# Designing an antibody Fv against a Flavobacteriaceae DinB family protein

The site on this DinB family protein from Flavobacteriaceae posed a problem of mixed chemistry. Its helices and an adjoining loop set glutamates and lysines beside leucines and aromatic rings, so a binder had to cover hydrophobic surface while accommodating charges of both signs. All structures and binding outcomes described here came from computation, not from experiment.

Target sequence: MNDPKNIAEEFSKNLERFRDLLENCTAEERNWKPSPSSWCLLELLGHLYDEECFDFRARIQHLFEHPNTAPPPIDPQGWVETHAYLKQDYGIAWKRFAKAREESLLWLQKNEEGPWQNEFNHPHFGRMSAALFLTNWLAHDYFHLRQIYKIKALFLEHHRGHSINYAGGL

Starting Fv: VH: EVQLQESGPSLVKPSQTLSLTCSVTGDSVTLRIWSWIRKFPGNKLEYMGYIFLKGITNYHPSLKSRISITRDTSKNQYYLQLNSVTTEDTATYYCASGPYTVWGAGTTVTVSS VL: DIVLTQSPATLSVTPGDSVSLSCRASQSVGQYLHWYQQKSHESPRLLIKYANILHSGIPSRFSGSGSGTDFTLSINSVETEDFGMYFCQQSSDDPPTFGGGTKLEIK

Folding the sequences together gives this model.
């Protein structure tokens, strides 16, 4: 699973999983939040796009080009406001993420035999390599797939008006 | 181990469509980048284009109006079609995996009346 | 399209000589520059990837250097099996492009 080729295959499968869960959500569901401090699906789409383009892919590309140099900092929480996630059109946000993932897949397949061991020394996390970012990029997919399923289960409960505790815990 | 083998006609008449097949063994055509590259008389190489994912293609701009790259996942093959050929399309055609990895043996195509 | 200019067009040497081949890009390609060898009647063979990484199975007498727009392939102590064509290729921008080649021939 840590082979760049195998990870790229999982990213392709995950794009279809995201498509099944997100592409055709109802207007009611898109902006619904499980709690005031939680993200809705629209905010999550904005986050998925920004992490794809400006976190994981960008940091791997930086290490390919500038080994031993720290990548620029990121601000995922700040991006919610500065990139105005809640003001975006949902259909456009979905298409933008899907296109970004396709561009990522193209880049990964072009660079399967690249310098994946290039790294820098993070002041708090130690040695961080392009391969480490790739592994965490795939983990990020799975963490957000879990989050989407949680939102959908809670929305089902909200919309139907019946407790879902009989089915188990979230 | 990935292996690629080109097949198709060695002679095509001007204005016809050149059609070539690349047979792939040792990997699936579904996820990798699968390319066509040609070498002209005089040793100039041209990257013609590629296909990846669910059929996403990218073509050399000079060929965009007449090139098509497609695939058949059940046969593990991908294809080149080049419409409206001229004598300037005479070349050795290679299929290749990725931008710099494994190349087929090549097939020489002459375009002549 | 990114144009890659290779020089010299032909390089005549005696086995045992050390040589350098040049590739210059019309705009920066970063580290996304690769070198191929093509002998008569063979398909191209990858030598160097990402400017300076030796591909698996390639003899250590081959090396690459450079970044951005100027790149060099070096062969220390040329052997008789090294004669043939050498091409650079960029993968920074689509379409990928090749240089015009350098012919390495026996003096």
């Amino acid at each position: 699973m840590n082979d760049p080729k195998n990870i790229a295959e999982e990213f392709s499968k995950n794009l279809e999983r995201f498509r099944d869960l997100l592409e055709n959500c109802t207007a009611e569901e898109r902006n619904w939040k499980p709690s005031p401090s939680s993200w809705c699906l629209l905010e999550l789409l904005g986050h998925l796009y920004d992490e794809e383009c400006f976190d994981f892919r960008a940091r791997i590309q930086h290490l390919f080009e500038h080994p031993n140099t720290a990548p620029p900092p990121i601000d995922p929480q700040g991006w919610v406001e500065t990139h105005a996630y809640l003001k975006q059109d949902y259909g456009i946000a979905w298409k933008r993420f899907a296109k970004a993932r396709e561009e990522s897949l193209l880049w990964l397949q072009k660079n399967e035999e690249g310098p994946w061991q290039n790294e820098f020394n993070h002041p708090h996390f130690g040695r961080m390599s392009a391969a480490l970012f790739l592994t965490n990029w795939l983990a990020h997919d799975y963490f957000h797939l879990r989050q989407i399923y949680k939102i959908k289960a809670l929305f089902l409960e909200h919309h139907r008006g019946h407790s879902i505790n009989y089915a188990g815990g979230l | 181990e990935v292996q690629l083998q080109e097949s198709g006609p060695s002679l095509v008449k001007p204005s016809q469509t050149l059609s070539l097949t690349c047979s792939v063994t040792g990997d699936s055509v579904t996820l990798r980048i699968w390319s066509w590259i040609r070498k002209f008389p005089g040793n100039k190489l041209e990257y013609m284009g590629y296909i990846f994912l669910k059929g996403i293609t990218n073509y050399h701009p000079s060929l965009k109006s007449r090139i098509s790259i497609t695939r058949d996942t059940s046969k593990n093959q991908y294809y080149l079609q080049l419409n409206s050929v001229t004598t300037e399309d005479t070349a050795t055609y290679y299929c290749a995996s990725g931008p710099y990895t494994v190349w087929g043996a090549g097939t020489t195509v002459t375009v002549s009346s | 399209d990114i144009v890659l200019t290779q020089s010299p067009a032909t390089l005549s040497v005696t086995p045992g000589d050390s040589v350098s081949l040049s590739c210059r890009a019309s705009q920066s390609v970063g580290q996304y520059l690769h070198w191929y060898q093509q002998k008569s009647h063979e398909s191209p063979r990858l030598l160097i990837k990402y400017a300076n990484i030796l591909h698996s199975g390639i003899p250590s007498r081959f090396s690459g250097s450079g970044s951005g727009t100027d790149f060099t392939l070096s062969i220390n102590s040329v052997e008789t099996e090294d004669f043939g064509m050498y091409f650079c290729q960029q993968s920074s921008d689509d379409p990928p492009t090749f240089g015009g080649g350098t012919k390495l021939e026996i003096k």

Binder residues carry the prefix H: (heavy chain) or L: (light chain), and target residues have none. Numbering is sequential along each chain rather than by an antibody scheme.

In the starting model, the heavy chain lay against Glu102, Leu105, Leu106 and Gln109 and formed salt bridges with Lys5, Glu16 and Glu112. The light chain reached Glu65, Trp107, Lys110 and the stretch from Asn111 to Pro115. Each design was built on, and compared with, the best design so far.

Design 1. H:Leu31Asn + L:Tyr32Phe + L:Asp94Asn gave a large predicted loss. The variant could not be placed reliably on the target, so only the old contacts offered clues. H:Leu31 had rested against Glu9, L:Tyr32 had hydrogen-bonded to Glu65 while touching Trp107, and L:Asp94 had paired with Lys110. Removing the tyrosine hydroxyl and the aspartate charge together may have cost too much polar anchoring.

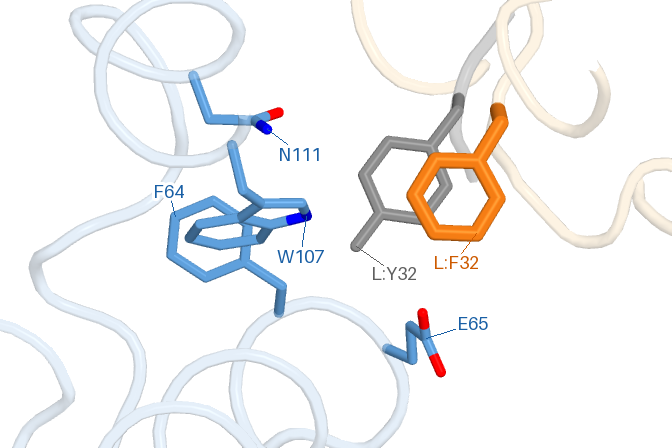
L:Tyr32Phe is overlaid on the earlier pose near Phe64, Glu65, Trp107 and Asn111, with the old side chain gray, the new one orange and target residues blue. Each close-up shows one of several predicted models, with close polar atoms joined by dashes; the discussion ignores those that don't recur across predictions.

Design 2. H:Pro99Gly + L:Ile53Met was predicted to be tolerated, with essentially no change. H:Pro99 in CDR-H3 had only grazed Lys110, and glycine stayed similarly peripheral. In CDR-L2, methionine lay against Gly114 and Pro115, where isoleucine had merely brushed the proline. Heavy-chain packing on Glu9 and Glu16 was lost, perhaps offsetting this. The starting design was retained.

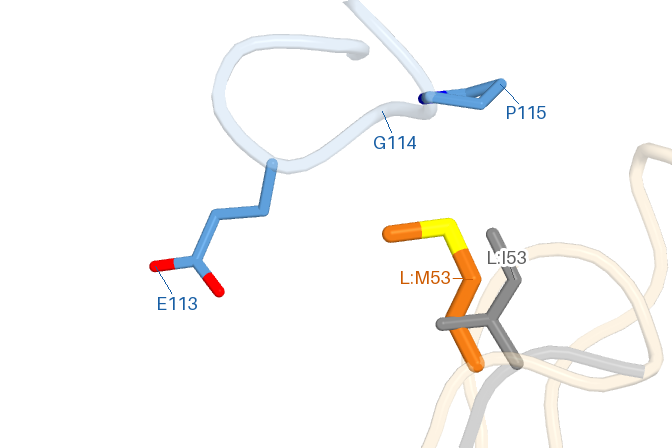
L:Ile53Met is shown beside Glu113, Gly114 and Pro115.

Design 3. With H:Arg32His + H:Tyr50Val + L:His55Gln, predicted binding was much weaker, and no dependable complex emerged. H:Arg32 in CDR-H1 had formed a salt bridge with Glu112, despite sitting near the like charge of Lys5. Histidine, shorter and mostly neutral, would struggle to replace that bridge, and valine might not reach Leu106 as H:Tyr50 had. L:His55 had scarcely met Glu113, making it a less likely cause.

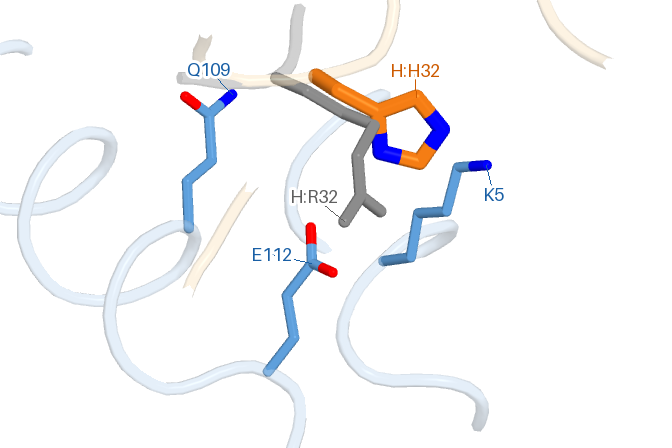
H:Arg32His is superimposed on the earlier pose with Lys5, Gln109 and Glu112.

Design 4. H:Ile33Leu + L:Gly30Ser was predicted to be advantageous. In CDR-H1, isoleucine's packing against Leu106, Gln109 and Lys110 gave way to a backbone hydrogen bond with Gln109. The new CDR-L1 serine lightly touched Glu65, where glycine had made no lasting contact. Elsewhere, L:Tyr50 reached Phe64 and H:Ile56 loosened from Glu102. These exchanges did not clearly explain the gain. Both edits were carried forward as the best design so far.

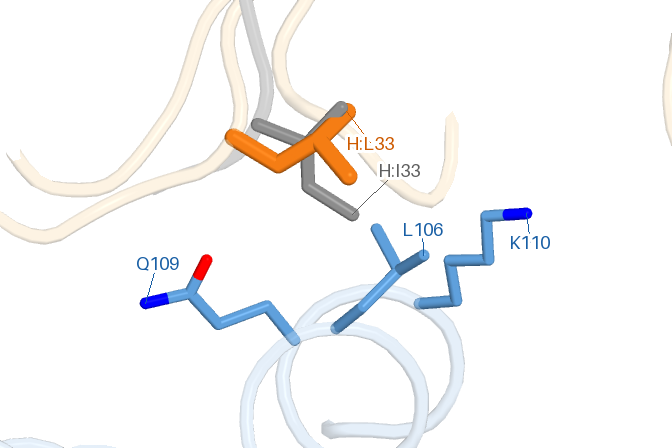
H:Ile33Leu is shown with Leu106, Gln109 and Lys110.

Design 5. H:Arg32Gly + H:Phe52Gly + H:Pro99Gly underperformed badly in silico, leaving the binding position uncertain. The edits removed the arginine that paired with Glu112, the CDR-H2 ring that covered Leu106 and a proline at the edge of the contact. Glycine at H:99 had been tolerated in design 2, which pointed toward the lost side chains at H:32 or H:52, or toward added flexibility across the heavy-chain loops.

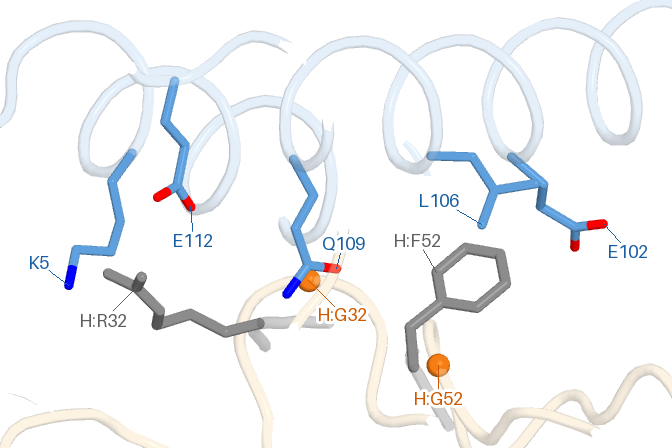
H:Arg32Gly and H:Phe52Gly are shown among Lys5, Glu102, Leu106, Gln109 and Glu112.

Design 6. H:Leu31Asp + H:Thr101Ile left predicted binding about the same. Aspartate gave up leucine's packing on Glu9 but preserved the hydrogen bond to Gln109, a backbone interaction that need not depend on the side chain. Isoleucine at H:101 in CDR-H3 rested against Glu113 as threonine had, offering nothing to its charge. Neither edit was kept.

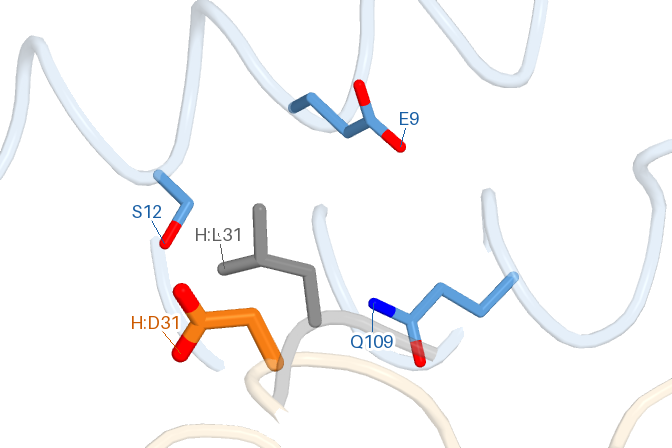
H:Leu31Asp is shown near Glu9, Ser12 and Gln109.

Design 7. H:Tyr50Met + L:Tyr32Phe was predicted to bind more weakly. Methionine maintained contact with Lys110 but lost Leu106. Phenylalanine still lay against Glu65 and Trp107 and added Phe64, yet had no hydroxyl to donate a hydrogen bond to Glu65. The backbone bond from H:Leu33 to Gln109 also disappeared. Either tyrosine's removal could have accounted for the loss.

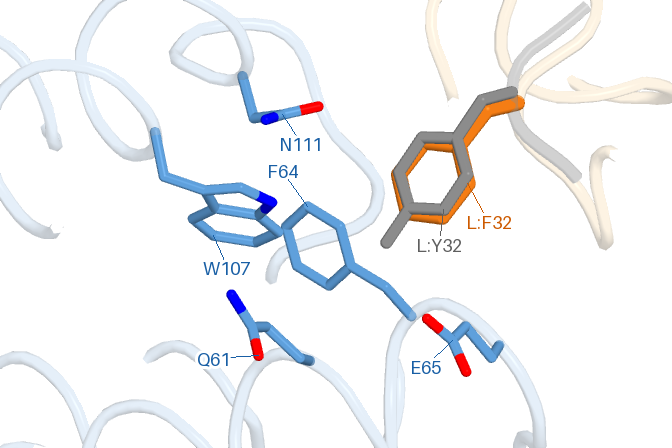
L:Tyr32Phe is shown with Gln61, Phe64, Glu65, Trp107 and Asn111.

Design 8. L:Ser30Leu + L:Tyr32Lys + L:Asp94Glu was predicted to be severely damaging, and no trustworthy pose was obtained. Lysine might in principle have paired with Glu65, but it lacked the flat ring that had met Trp107. Leucine added hydrophobic bulk near the same glutamate, while the longer acid at L:94 in CDR-L3 may have disturbed the bridge to Lys110.

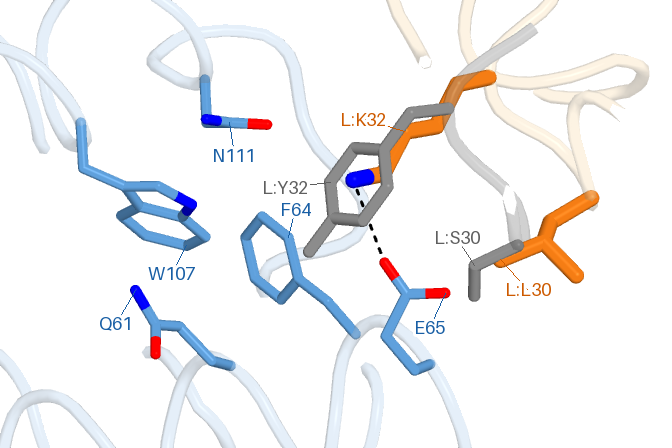
L:Tyr32Lys and L:Ser30Leu are shown near Gln61, Phe64, Glu65, Trp107 and Asn111.

Design 9. For H:Ile56Phe + L:Tyr32Thr, the result was a large predicted loss. Phenylalanine pressed against Glu102, which isoleucine had only skimmed. Threonine, however, made no persistent contact with the target: it had a hydroxyl, but was apparently too short to reach Glu65 or Trp107. The H:Leu33 bond to Gln109 and the L:Tyr50 contact with Phe64 vanished too.

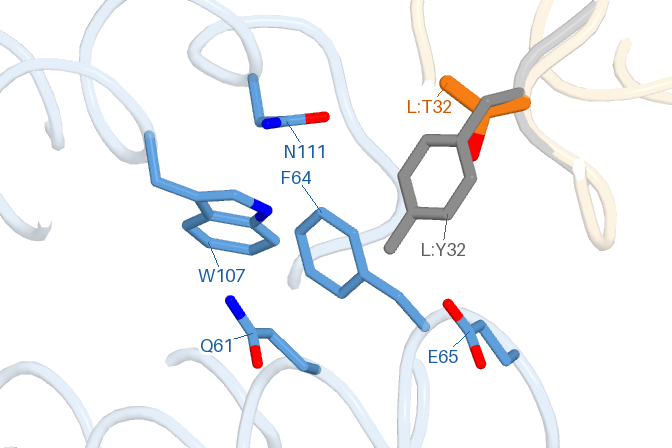
L:Tyr32Thr is shown facing Gln61, Phe64, Glu65, Trp107 and Asn111.

Design 10. H:Leu31Met + H:Phe52Tyr + L:Tyr32Ile was predicted to bind far more weakly, with no well-defined complex. The heavy-chain edits, beside Glu9 and Leu106, were fairly conservative. Isoleucine at L:32 offered neither a ring for Trp107 nor a donor for Glu65 and was the likeliest cause, although it was not tested alone.

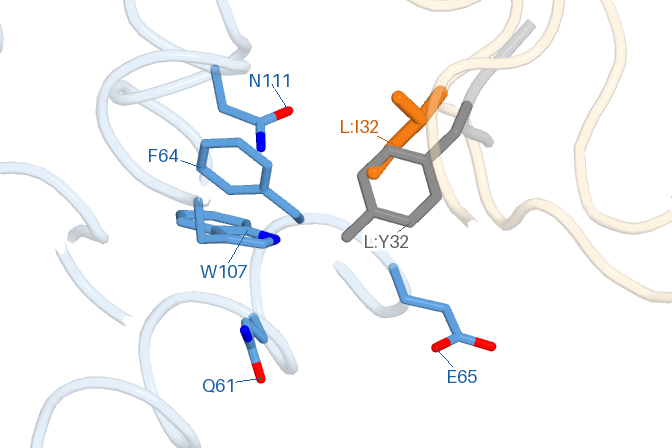
L:Tyr32Ile is shown against Gln61, Phe64, Glu65, Trp107 and Asn111.

Design 11. Predicted binding was far weaker for H:Ile56Leu + H:Pro99Arg + L:Tyr50His, whose placement remained unresolved. L:Tyr50 in CDR-L2 had hydrogen-bonded to Asn111 and spread across Phe64, Glu113, Gly114 and Pro115, a span probably too wide for histidine. Arginine at H:99 may also have crowded or repelled Lys110. The change at H:56, near Glu102, was chemically mild.

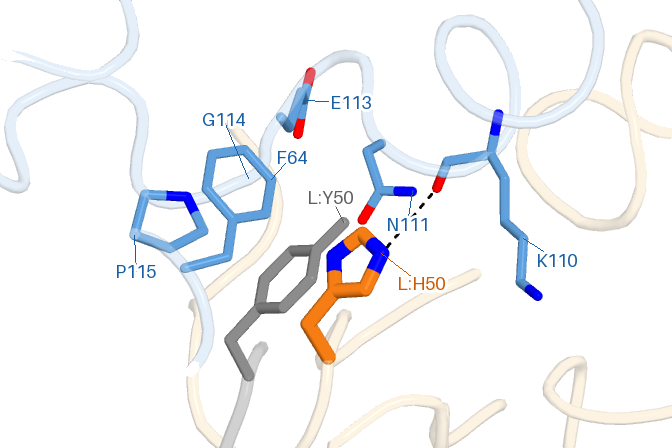
L:Tyr50His is shown with Phe64, Lys110, Asn111, Glu113, Gly114 and Pro115.

Design 12. H:Arg32Ile + H:Leu33Phe + L:Tyr50Ser underperformed by a wide margin in silico and had no credible pose. Isoleucine could not form a salt bridge with Glu112, and serine was presumably too small to cover the target loop as tyrosine had. Phenylalanine also added bulk where H:Leu33 had bonded to Gln109. The individual effects could not be separated.

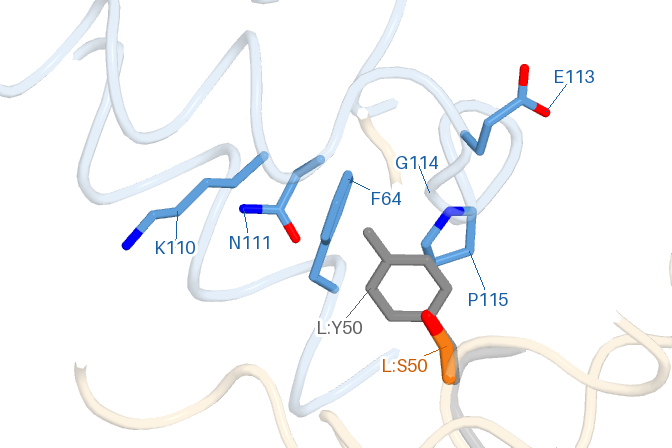
L:Tyr50Ser is laid onto the earlier pose beside Phe64, Lys110, Asn111, Glu113, Gly114 and Pro115.

Design 13. H:Phe52Gly + H:Ile56Leu + L:Pro96Asp gave a predicted gain. Glycine surrendered most of the contact with Leu106, but leucine at H:56 now lay against both Leu106 and Glu102. H:Leu53 gained contact with Ala8 and a backbone hydrogen bond to Gln109 as H:Leu33 lost its own, suggesting that removing the ring let CDR-H2 resettle. In CDR-L3, where proline had no steady contact, aspartate joined L:Asp94 in pairing with Lys110. Both heavy-chain edits had appeared in losing combinations (designs 5 and 11), so their effects evidently depended on their companions or had been masked by them. All three edits entered the best design so far.

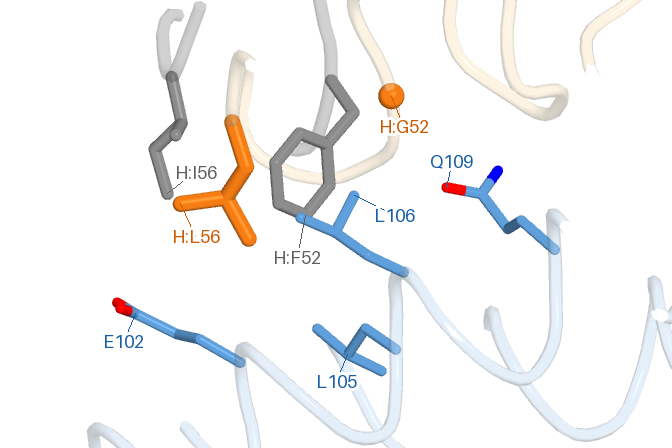
H:Phe52Gly and H:Ile56Leu are shown with Glu102, Leu105, Leu106 and Gln109.

Design 14. H:Thr101Arg + L:Gln31Val + L:Ile53Met outperformed design 13 in silico. Arginine kept threonine's packing on Glu113 and added a salt bridge, which isoleucine could not offer in design 6. Valine in CDR-L1 settled against Glu65, where glutamine had made only glancing contact, and methionine extended the coverage of Pro115 to Gly114. The methionine had brought no net gain in design 2, so the charge pair was a plausible but unproven explanation. All three edits were kept.

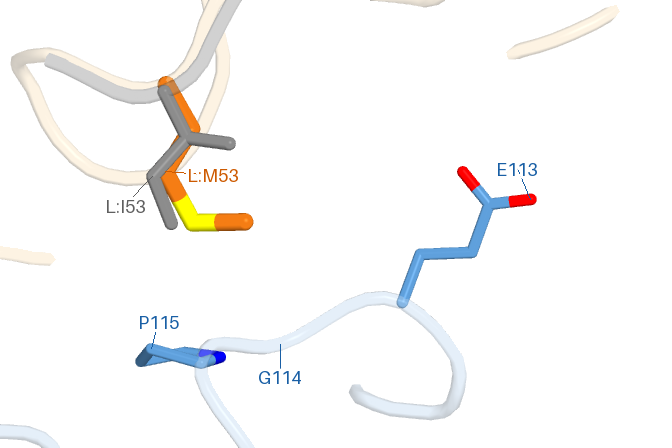
L:Ile53Met is shown alongside Glu113, Gly114 and Pro115.

Design 14 was the best overall. It combined the edits of designs 4, 13 and 14, had a confidently modelled interface and was predicted to bind far more tightly than the starting Fv.

Final Fv: VH: EVQLQESGPSLVKPSQTLSLTCSVTGDSVTLRLWSWIRKFPGNKLEYMGYIGLKGLTNYHPSLKSRISITRDTSKNQYYLQLNSVTTEDTATYYCASGPYRVWGAGTTVTVSS VL: DIVLTQSPATLSVTPGDSVSLSCRASQSVSVYLHWYQQKSHESPRLLIKYANMLHSGIPSRFSGSGSGTDFTLSINSVETEDFGMYFCQQSSDDPDTFGGGTKLEIK

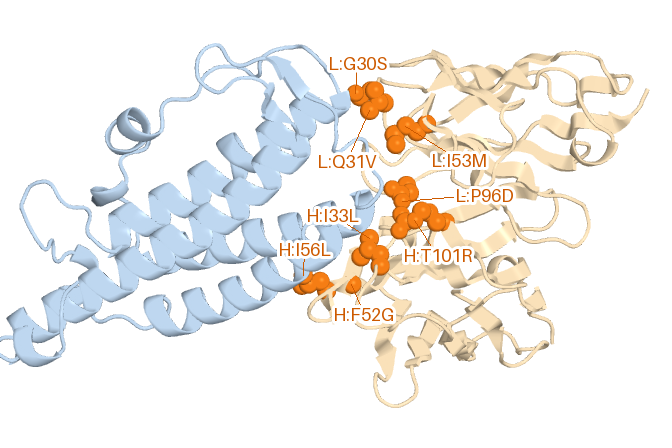
The whole final complex is shown with the target pale blue, the binder pale orange and side chains that differ from the start as orange spheres.

The predictions favored complementary charges around the target's helix end and loop: aspartates at L:94 and L:96 for Lys110, arginine at H:32 for Glu112, and H:Arg101 with L:Lys49 for Glu113. They also favored tyrosines at L:32 and L:50, whose rings covered surface while their hydroxyls could bond to Glu65 and Asn111. Leu106 was best served by H:Tyr50 and a leucine at H:56, with glycine at H:52 acceptable in that setting. Gln109 took backbone hydrogen bonds, and the side chain at H:31 appeared to have some latitude. The edits to avoid were replacements of L:Tyr32, L:Tyr50, H:Tyr50 or H:Arg32. Every design containing one was predicted to bind more weakly, although each also carried other edits.